Interviewer: The target is an HTH gntR-type domain-containing protein from Streptomycetaceae.

Target sequence: MAEYEWQRIARTIEEEIRSGRIPPGGALPGIVRLAEARGVADRTVRRALRDLRERGLIETLPHKGSFVVDPLPSTTAPEADQPSG

Starting antibody Fv: VH: EVQLQESGPSLVKPSQTLSLTCSVTGDSVKRGSRSWIRKFPGNKLEYMGYITMSGYKYYHPSLKSRISITRDTSKNQHYLQLSSVTTEDTATYYCANEGQDYWGEGTLVTVSA VL: DIVLTQSPATLSVTPGDSVSLSCRASQSVDDELHWYQQKSHESPRLLIKYADELASGIPSRFSGSGSGTDFTLSINSVETEDFGMYFCQQTELPPYTFGGGTKLEIK

Here is the predicted structure of the unmutated complex.
């Protein structure tokens, strides 16, 4: 099924967080830079980041930006890690 | 159902520390910052600060030297301490979740000699 | 600090009227503008988040619009339970701030 553009952005950022490419405590790029890098409107990125924040994966600090929470909320879904082993 | 309830003294003397507890009940599938807001006489609202799930804290700059927001996750509570109070700190104090779609009932704190 | 100016300070209407409440920011807050209702002896109740998203459980007669510096809360066909105070809040730039409120009262 098709997903909304902001959902795709939220999912791909979550994958980078869970893979450790953006580690716990690590900073996300700002909204403008993310929008440019992902080829989407600023508003789409804002919506994606709101989703990630509401789900407890990132937090936004005044005058400092958005950061991956440390420690990450646990995930117990076994199918989330495809058997690449 | 999520419920928040403030508790603490209703009267505090100038120069003392105001201490309030927010007790949270109900299962919340979305966790975020936990915040304190106060409403002064005359309907002026002030966002005081918050503590995040990871323990990071933000405080209003005008309160930064006197405020402490903390939590006890085992009791599902968070706390406000405001030191060196004056009569200008008389207000109704509310706790709220992130997004501010759940608020406590509010507790009036009067600072008076 | 971002100043939010709400107007009018008091709005007197008859139930059934449709009304608009204004909130103007001293600088752009993008869409990080939220609306609350507060009735006497009650806690604030979130109505609209992010300028135009209706909060859960809020009747569809409430709606929000605007972006940047100029925002409007609209109530289509005011009901008797809608009288009370209305506040806007910005969360774009710390310190987060509230408007001074609009009192909606029965004419």

All structures and binding outcomes here are computed predictions, not laboratory measurements.

What happens in the first round, with H:M53P?

Designer: H:Met53, in CDR-H2 of the heavy chain (each chain is numbered sequentially), only grazes target Gly56. The swap ranks better and becomes the baseline. Proline rests against target Glu59 and Val69, and H:Tyr56 gains contact with target Pro62. The compact ring probably fits this surface while steadying the loop.

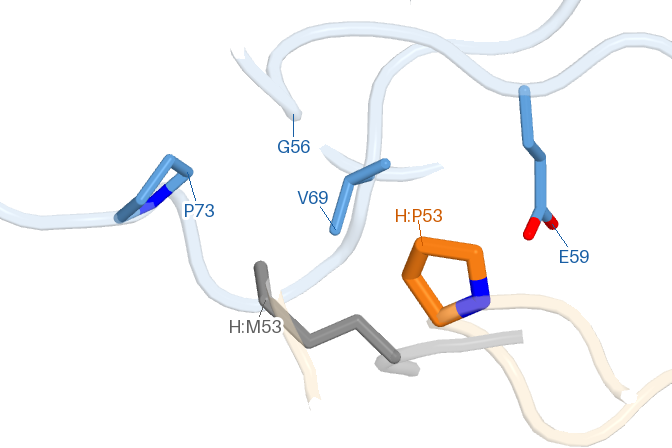
H:M53P near target Gly56, Glu59 and Val69, with the old side chain gray, the new one orange and target residues blue. Only one of the repeated predictions is pictured each time, with dashes for its possible hydrogen bonds; the discussion ignores those that don't recur across predictions.

Interviewer: What about H:S54G, next door?

Designer: H:Ser54 hydrogen-bonds to target Glu59 through both backbone and side chain. Glycine ranks worse, so serine stays. No reliable pose emerges, but losing the hydroxyl and loosening the loop could both matter.

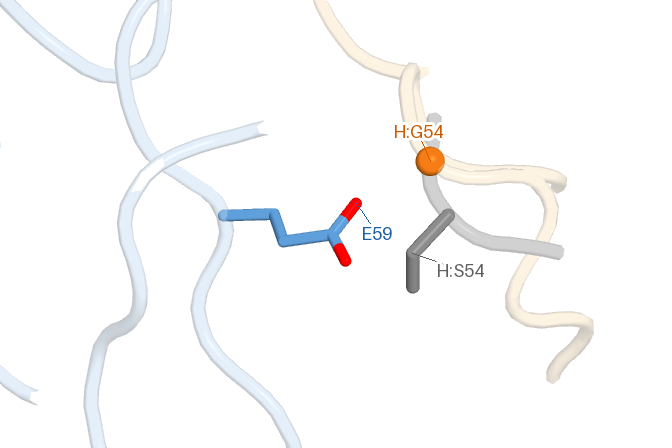
H:S54G beside target Glu59.

Interviewer: And L:D31S with L:Y50H, on the light chain?

Designer: Both original residues meet target Arg50, L:Asp31 through a salt bridge and L:Tyr50 through packing. The pair ranks far worse and is dropped. The variant cannot be placed confidently. It may give up too much around that arginine, though neither swap can be blamed alone.

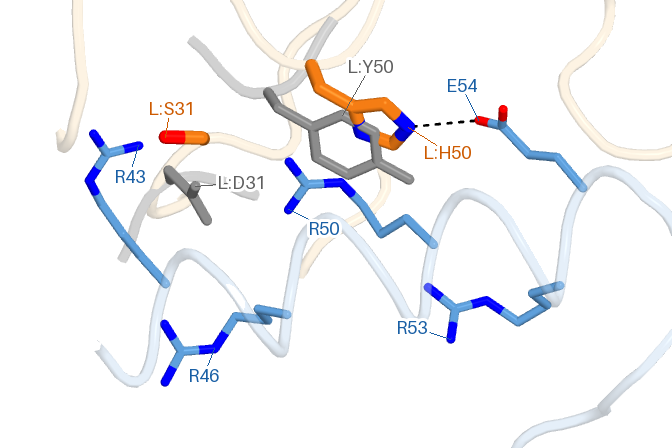
L:D31S and L:Y50H with target Arg46, Arg50 and Arg53.

Interviewer: How does the charge reversal H:R31E fare?

Designer: H:Arg31, in CDR-H1, donates a hydrogen bond to the backbone of target Glu54. The swap is predicted to be very damaging, and arginine remains. The new pose is uncertain, but a glutamate side chain cannot donate that bond and may be repelled by target Glu54.

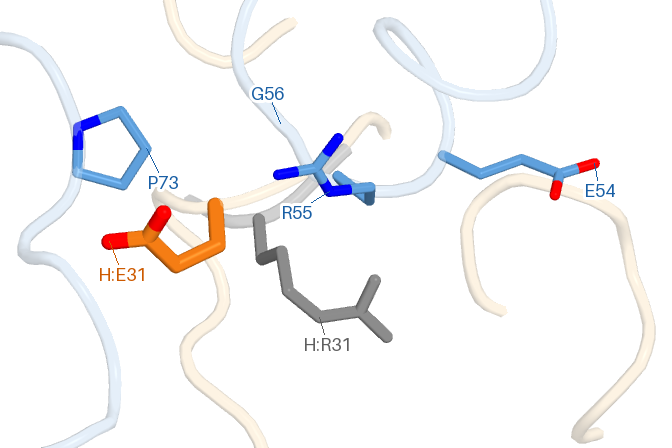
H:R31E laid onto the earlier design's pose, near target Glu54, Arg55 and Gly56.

Interviewer: What does L:L93D do?

Designer: L:Leu93, in CDR-L3, has no consistent contact with the target. The modelled interface improves, and aspartate joins the baseline. It hydrogen-bonds to target His63, apparently giving an idle position a polar partner.

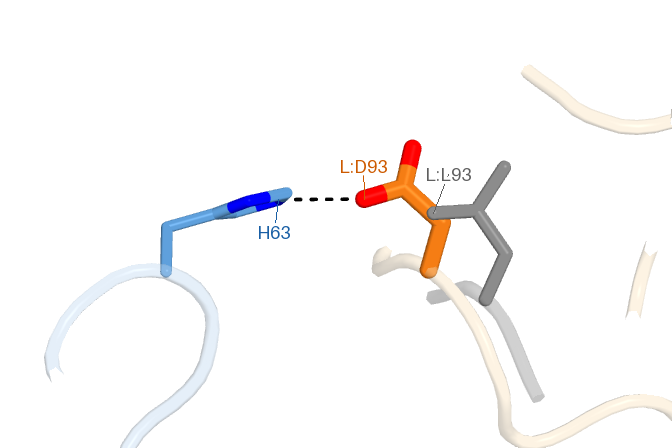
L:L93D beside target His63.

Interviewer: And H:P53T?

Designer: H:Pro53 sits against target Glu59 and Val69. Threonine ranks worse, so proline is kept. The new residue only brushes those two, H:Thr52 stops packing against target Glu59, and L:Lys49 loses a salt bridge to target Glu54. This suggests that proline helps position its neighbours too.

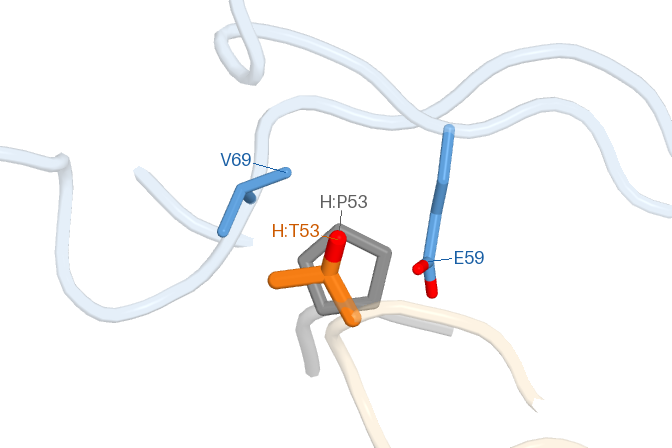
H:P53T with target Glu59 and Val69.

Interviewer: What comes of H:Y56N?

Designer: H:Tyr56, in CDR-H2, leans on target Leu61. The swap is predicted to be advantageous and is carried forward. Asparagine keeps that contact and adds a hydrogen bond to target Glu59, while H:Arg31 picks up target Pro78. A small amide seems well suited to reaching the carboxylate without leaving the leucine.

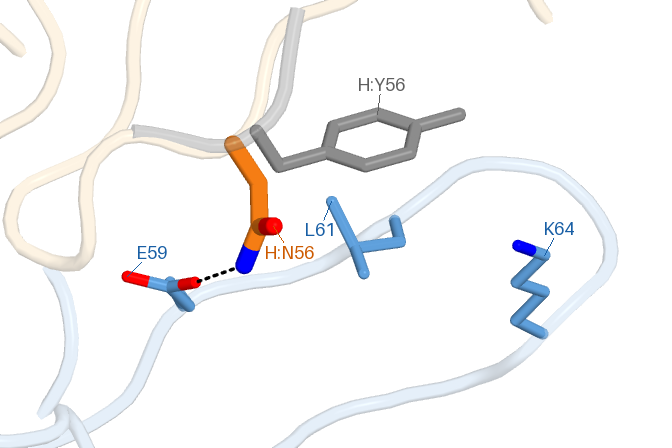
H:Y56N near target Glu59, Leu61 and Lys64.

Interviewer: How about H:S54K together with H:Y58Q?

Designer: H:Ser54 now hydrogen-bonds to the backbone of target Asp70 as well as to Glu59, and H:Tyr58 lies against target Pro62. This round ranks far worse, leaving the baseline unchanged. There is no dependable pose to read. Lysine may crowd the serine's site and glutamine may sacrifice aromatic packing, but the round cannot separate them.

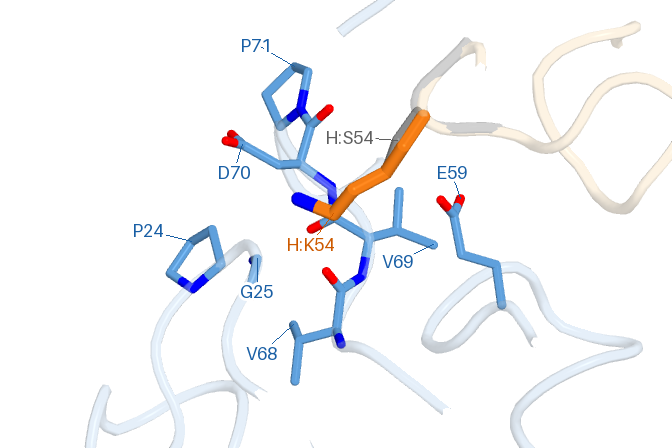
H:S54K laid onto the earlier design's pose, near target Glu59, Val69 and Asp70.

Interviewer: What if H:P53G accompanies H:S54T?

Designer: The proline contacts target Glu59 and Val69, while the serine bonds to target Glu59 and Asp70. The modelled interface deteriorates sharply, and neither swap is kept. Glycine scarcely reaches Glu59. Threonine touches it and retains one hydrogen bond, but its backbone bond and the link to Asp70 are gone. H:Glu98 also loses contact with target Arg53. Added flexibility beside a branched side chain may distort the loop.

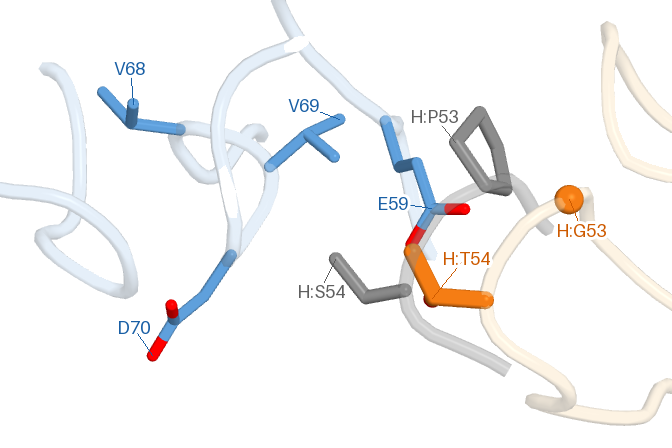
H:P53G and H:S54T with target Glu59, Val69 and Asp70.

Interviewer: And L:P94G with L:Y96F?

Designer: In CDR-L3, L:Pro94 touches target Pro62, while L:Tyr96 has no stable target partner. The pair ranks better, and both enter the baseline. The glycine backbone hydrogen-bonds to target His63, and phenylalanine takes over the packing against Pro62. H:Tyr50 gains contact with target Leu61 and Pro62, although H:Arg31 lets go of target Pro78. The loop plausibly settles into a closer fit, with each swap's share unknown.

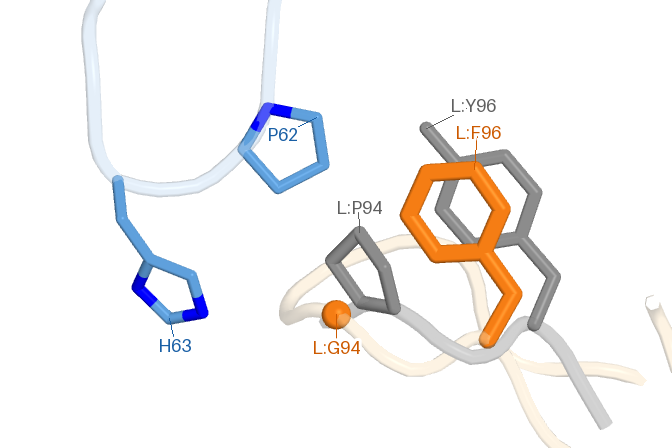
L:P94G and L:Y96F beside target Pro62 and His63.

Interviewer: Where does H:T52S lead?

Designer: H:Thr52 hydrogen-bonds to target Glu59 and nestles against both it and Leu61. Serine ranks worse, so threonine stays. The Glu59 contacts survive but the Leu61 contact goes, which suggests that threonine's methyl group supplies useful packing.

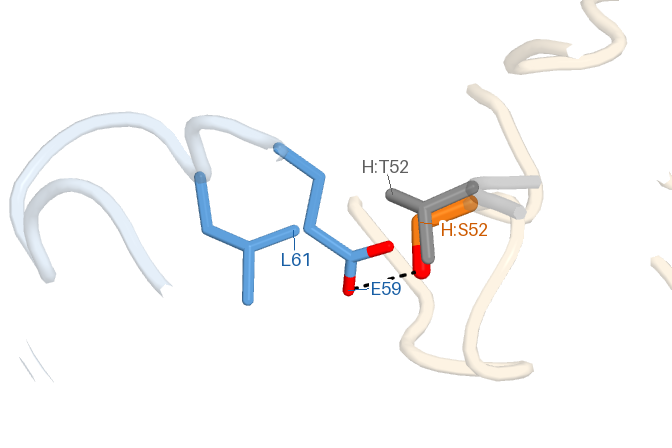
H:T52S with target Glu59 and Leu61.

Interviewer: What about L:D30N plus L:D31E, in CDR-L1?

Designer: L:Asp30 lies against target Arg46 and forms a salt bridge with it, while L:Asp31 pairs with target Arg50. Together the swaps are predicted to be advantageous, and both are adopted. Asparagine keeps the packing, the longer glutamate bridges to Arg46 instead of Arg50, and L:Glu92 loses its own bridge to Arg46. These contacts do not readily explain the gain.

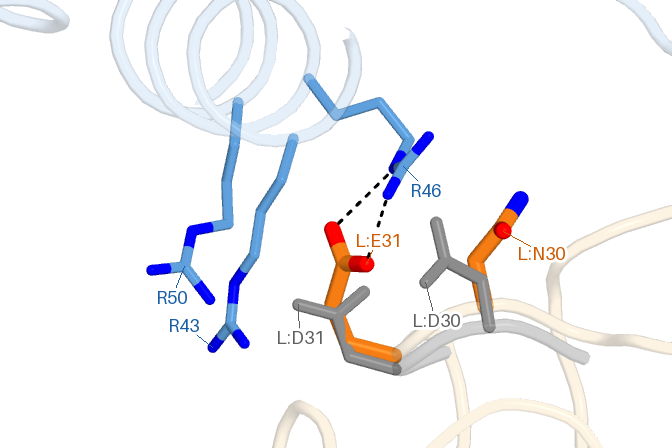
L:D30N and L:D31E near target Arg43, Arg46 and Arg50.

Interviewer: How does H:S54Y turn out?

Designer: H:Ser54 still links target Glu59 and the Asp70 backbone. With tyrosine the modelled interface deteriorates markedly, so the baseline stands. Tyrosine keeps the backbone bond to Glu59 and presses against target Glu59 and Val69, but lacks serine's other bonds. The pose shifts: L:Glu31 and L:Asp52 reach target Arg43, while H:Pro53 loses its packing and H:Tyr50 leaves target Pro62. The ring is probably too bulky here.

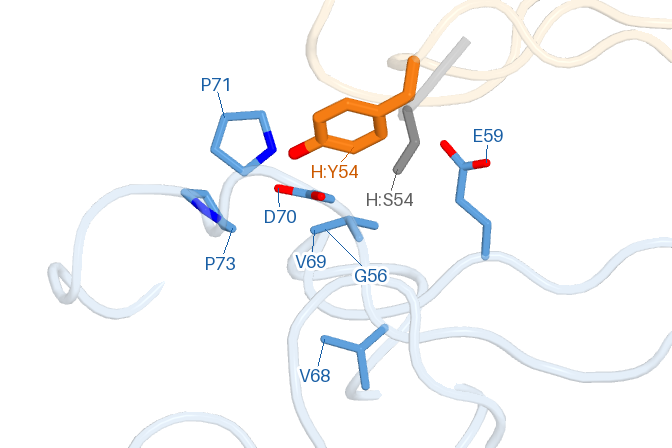
H:S54Y among target Glu59, Val69 and Asp70.

Interviewer: And H:P53E combined with L:E53Y?

Designer: H:Pro53 rests on target Glu59 and Val69, and L:Glu53, in CDR-L2, forms a salt bridge with target Arg50. The combination ranks far worse and is discarded. H:Glu53 retains only the Val69 contact and L:Tyr53 finds no lasting partner, although L:Glu32 gains a bridge to target Arg53. Placing an acid near target Glu59 and removing one from beside Arg50 could both contribute.

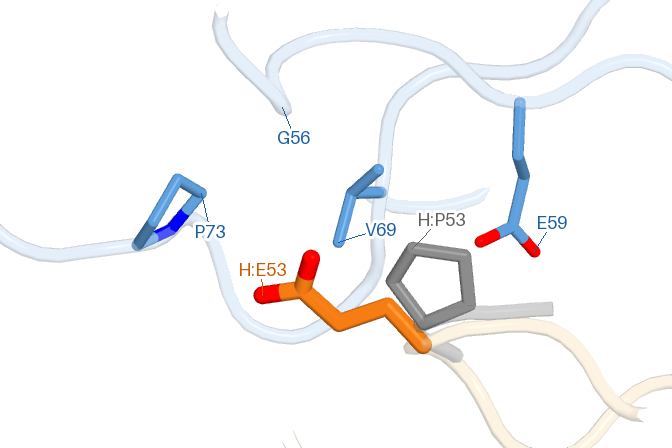
H:P53E near target Gly56, Glu59 and Val69.

Interviewer: What happens with H:T52K and L:E31M?

Designer: H:Thr52 touches and hydrogen-bonds to target Glu59, and L:Glu31 pairs with target Arg46. These swaps are predicted to be severely damaging and are not kept. The variant's placement is unresolved. Lysine may be too long for the threonine's site, and methionine cannot form a salt bridge, so either or both could be responsible.

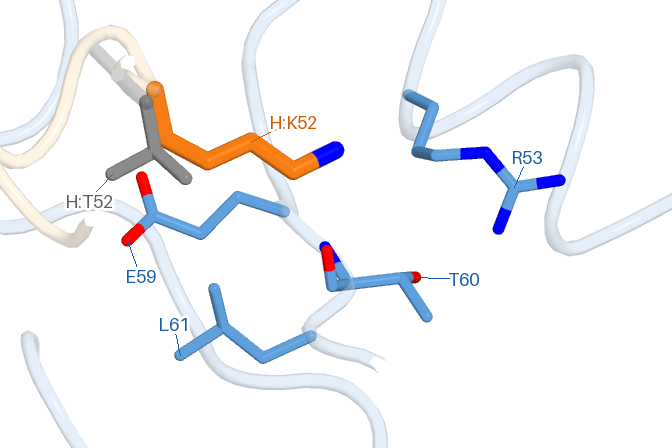
H:T52K laid onto the earlier design's pose, near target Glu59, Thr60 and Leu61.

Interviewer: And H:S54K on its own?

Designer: It replaces the same serine that bonds to target Glu59 and Asp70. The design ranks far worse, and serine stays. Again there is no trustworthy pose, but lysine evidently does the predicted harm without H:Y58Q. Despite a charge that complements Glu59, it probably cannot fit where a short hydroxyl does.

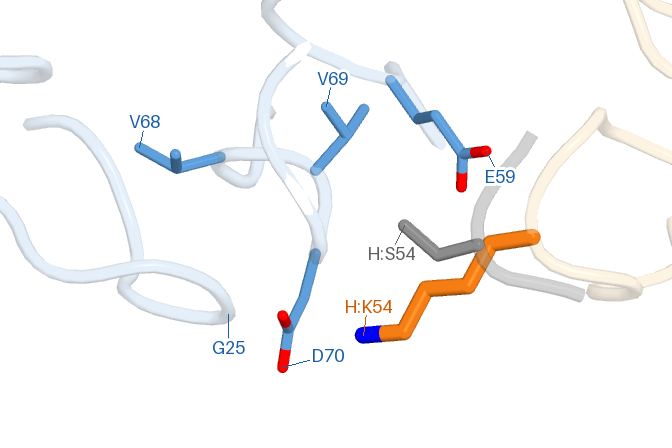
H:S54K with target Glu59, Val69 and Asp70.

Interviewer: Which design ranks best overall?

Designer: The one carrying H:M53P, H:Y56N, L:D30N, L:D31E, L:L93D, L:P94G and L:Y96F. It ranks far better than the start, and its interface is predicted with confidence.

Final sequence: VH: EVQLQESGPSLVKPSQTLSLTCSVTGDSVKRGSRSWIRKFPGNKLEYMGYITPSGNKYYHPSLKSRISITRDTSKNQHYLQLSSVTTEDTATYYCANEGQDYWGEGTLVTVSA VL: DIVLTQSPATLSVTPGDSVSLSCRASQSVNEELHWYQQKSHESPRLLIKYADELASGIPSRFSGSGSGTDFTLSINSVETEDFGMYFCQQTEDGPFTFGGGTKLEIK

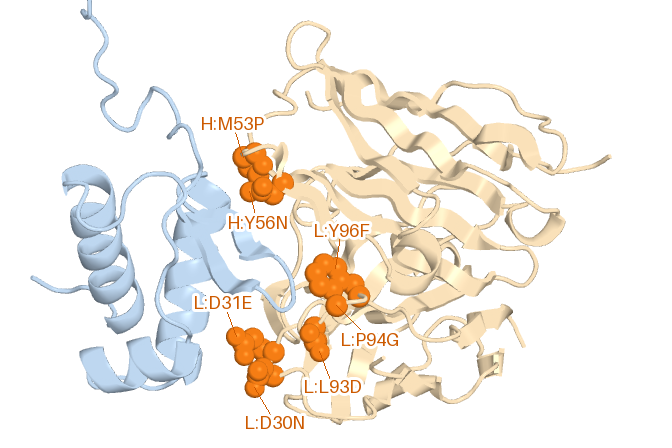
The whole final complex, with the target pale blue, the binder pale orange and side chains that differ from the start as orange spheres.

Interviewer: So what does this target want from a binder?

Designer: Around target Glu59, on a strand, the predictions favor compact hydrogen-bonding side chains: H:Thr52, H:Ser54 and H:Asn56, with a rigid H:Pro53 against target Val69. At target Leu61 and Pro62 they favor aromatic packing, with H:Tyr50 touching both and H:Tyr58 and L:Phe96 meeting the proline. Target His63 takes polar partners, the L:Asp93 side chain and the L:Gly94 backbone.

The target's helical arginines each get an acid and a packing neighbour: L:Glu31 and L:Asn30 for Arg46, and L:Glu53 and L:Tyr50 for Arg50.

The predictions argue against glycine or bulky residues in place of H:Ser54, trimming H:Thr52, replacing H:Pro53 and reversing the charge of H:Arg31. Removing the acids at L:31 or L:53 also looks unfavorable, though that evidence comes only from paired swaps. Near target Glu59, size and hydrogen-bond geometry appear to count for more than an opposite charge.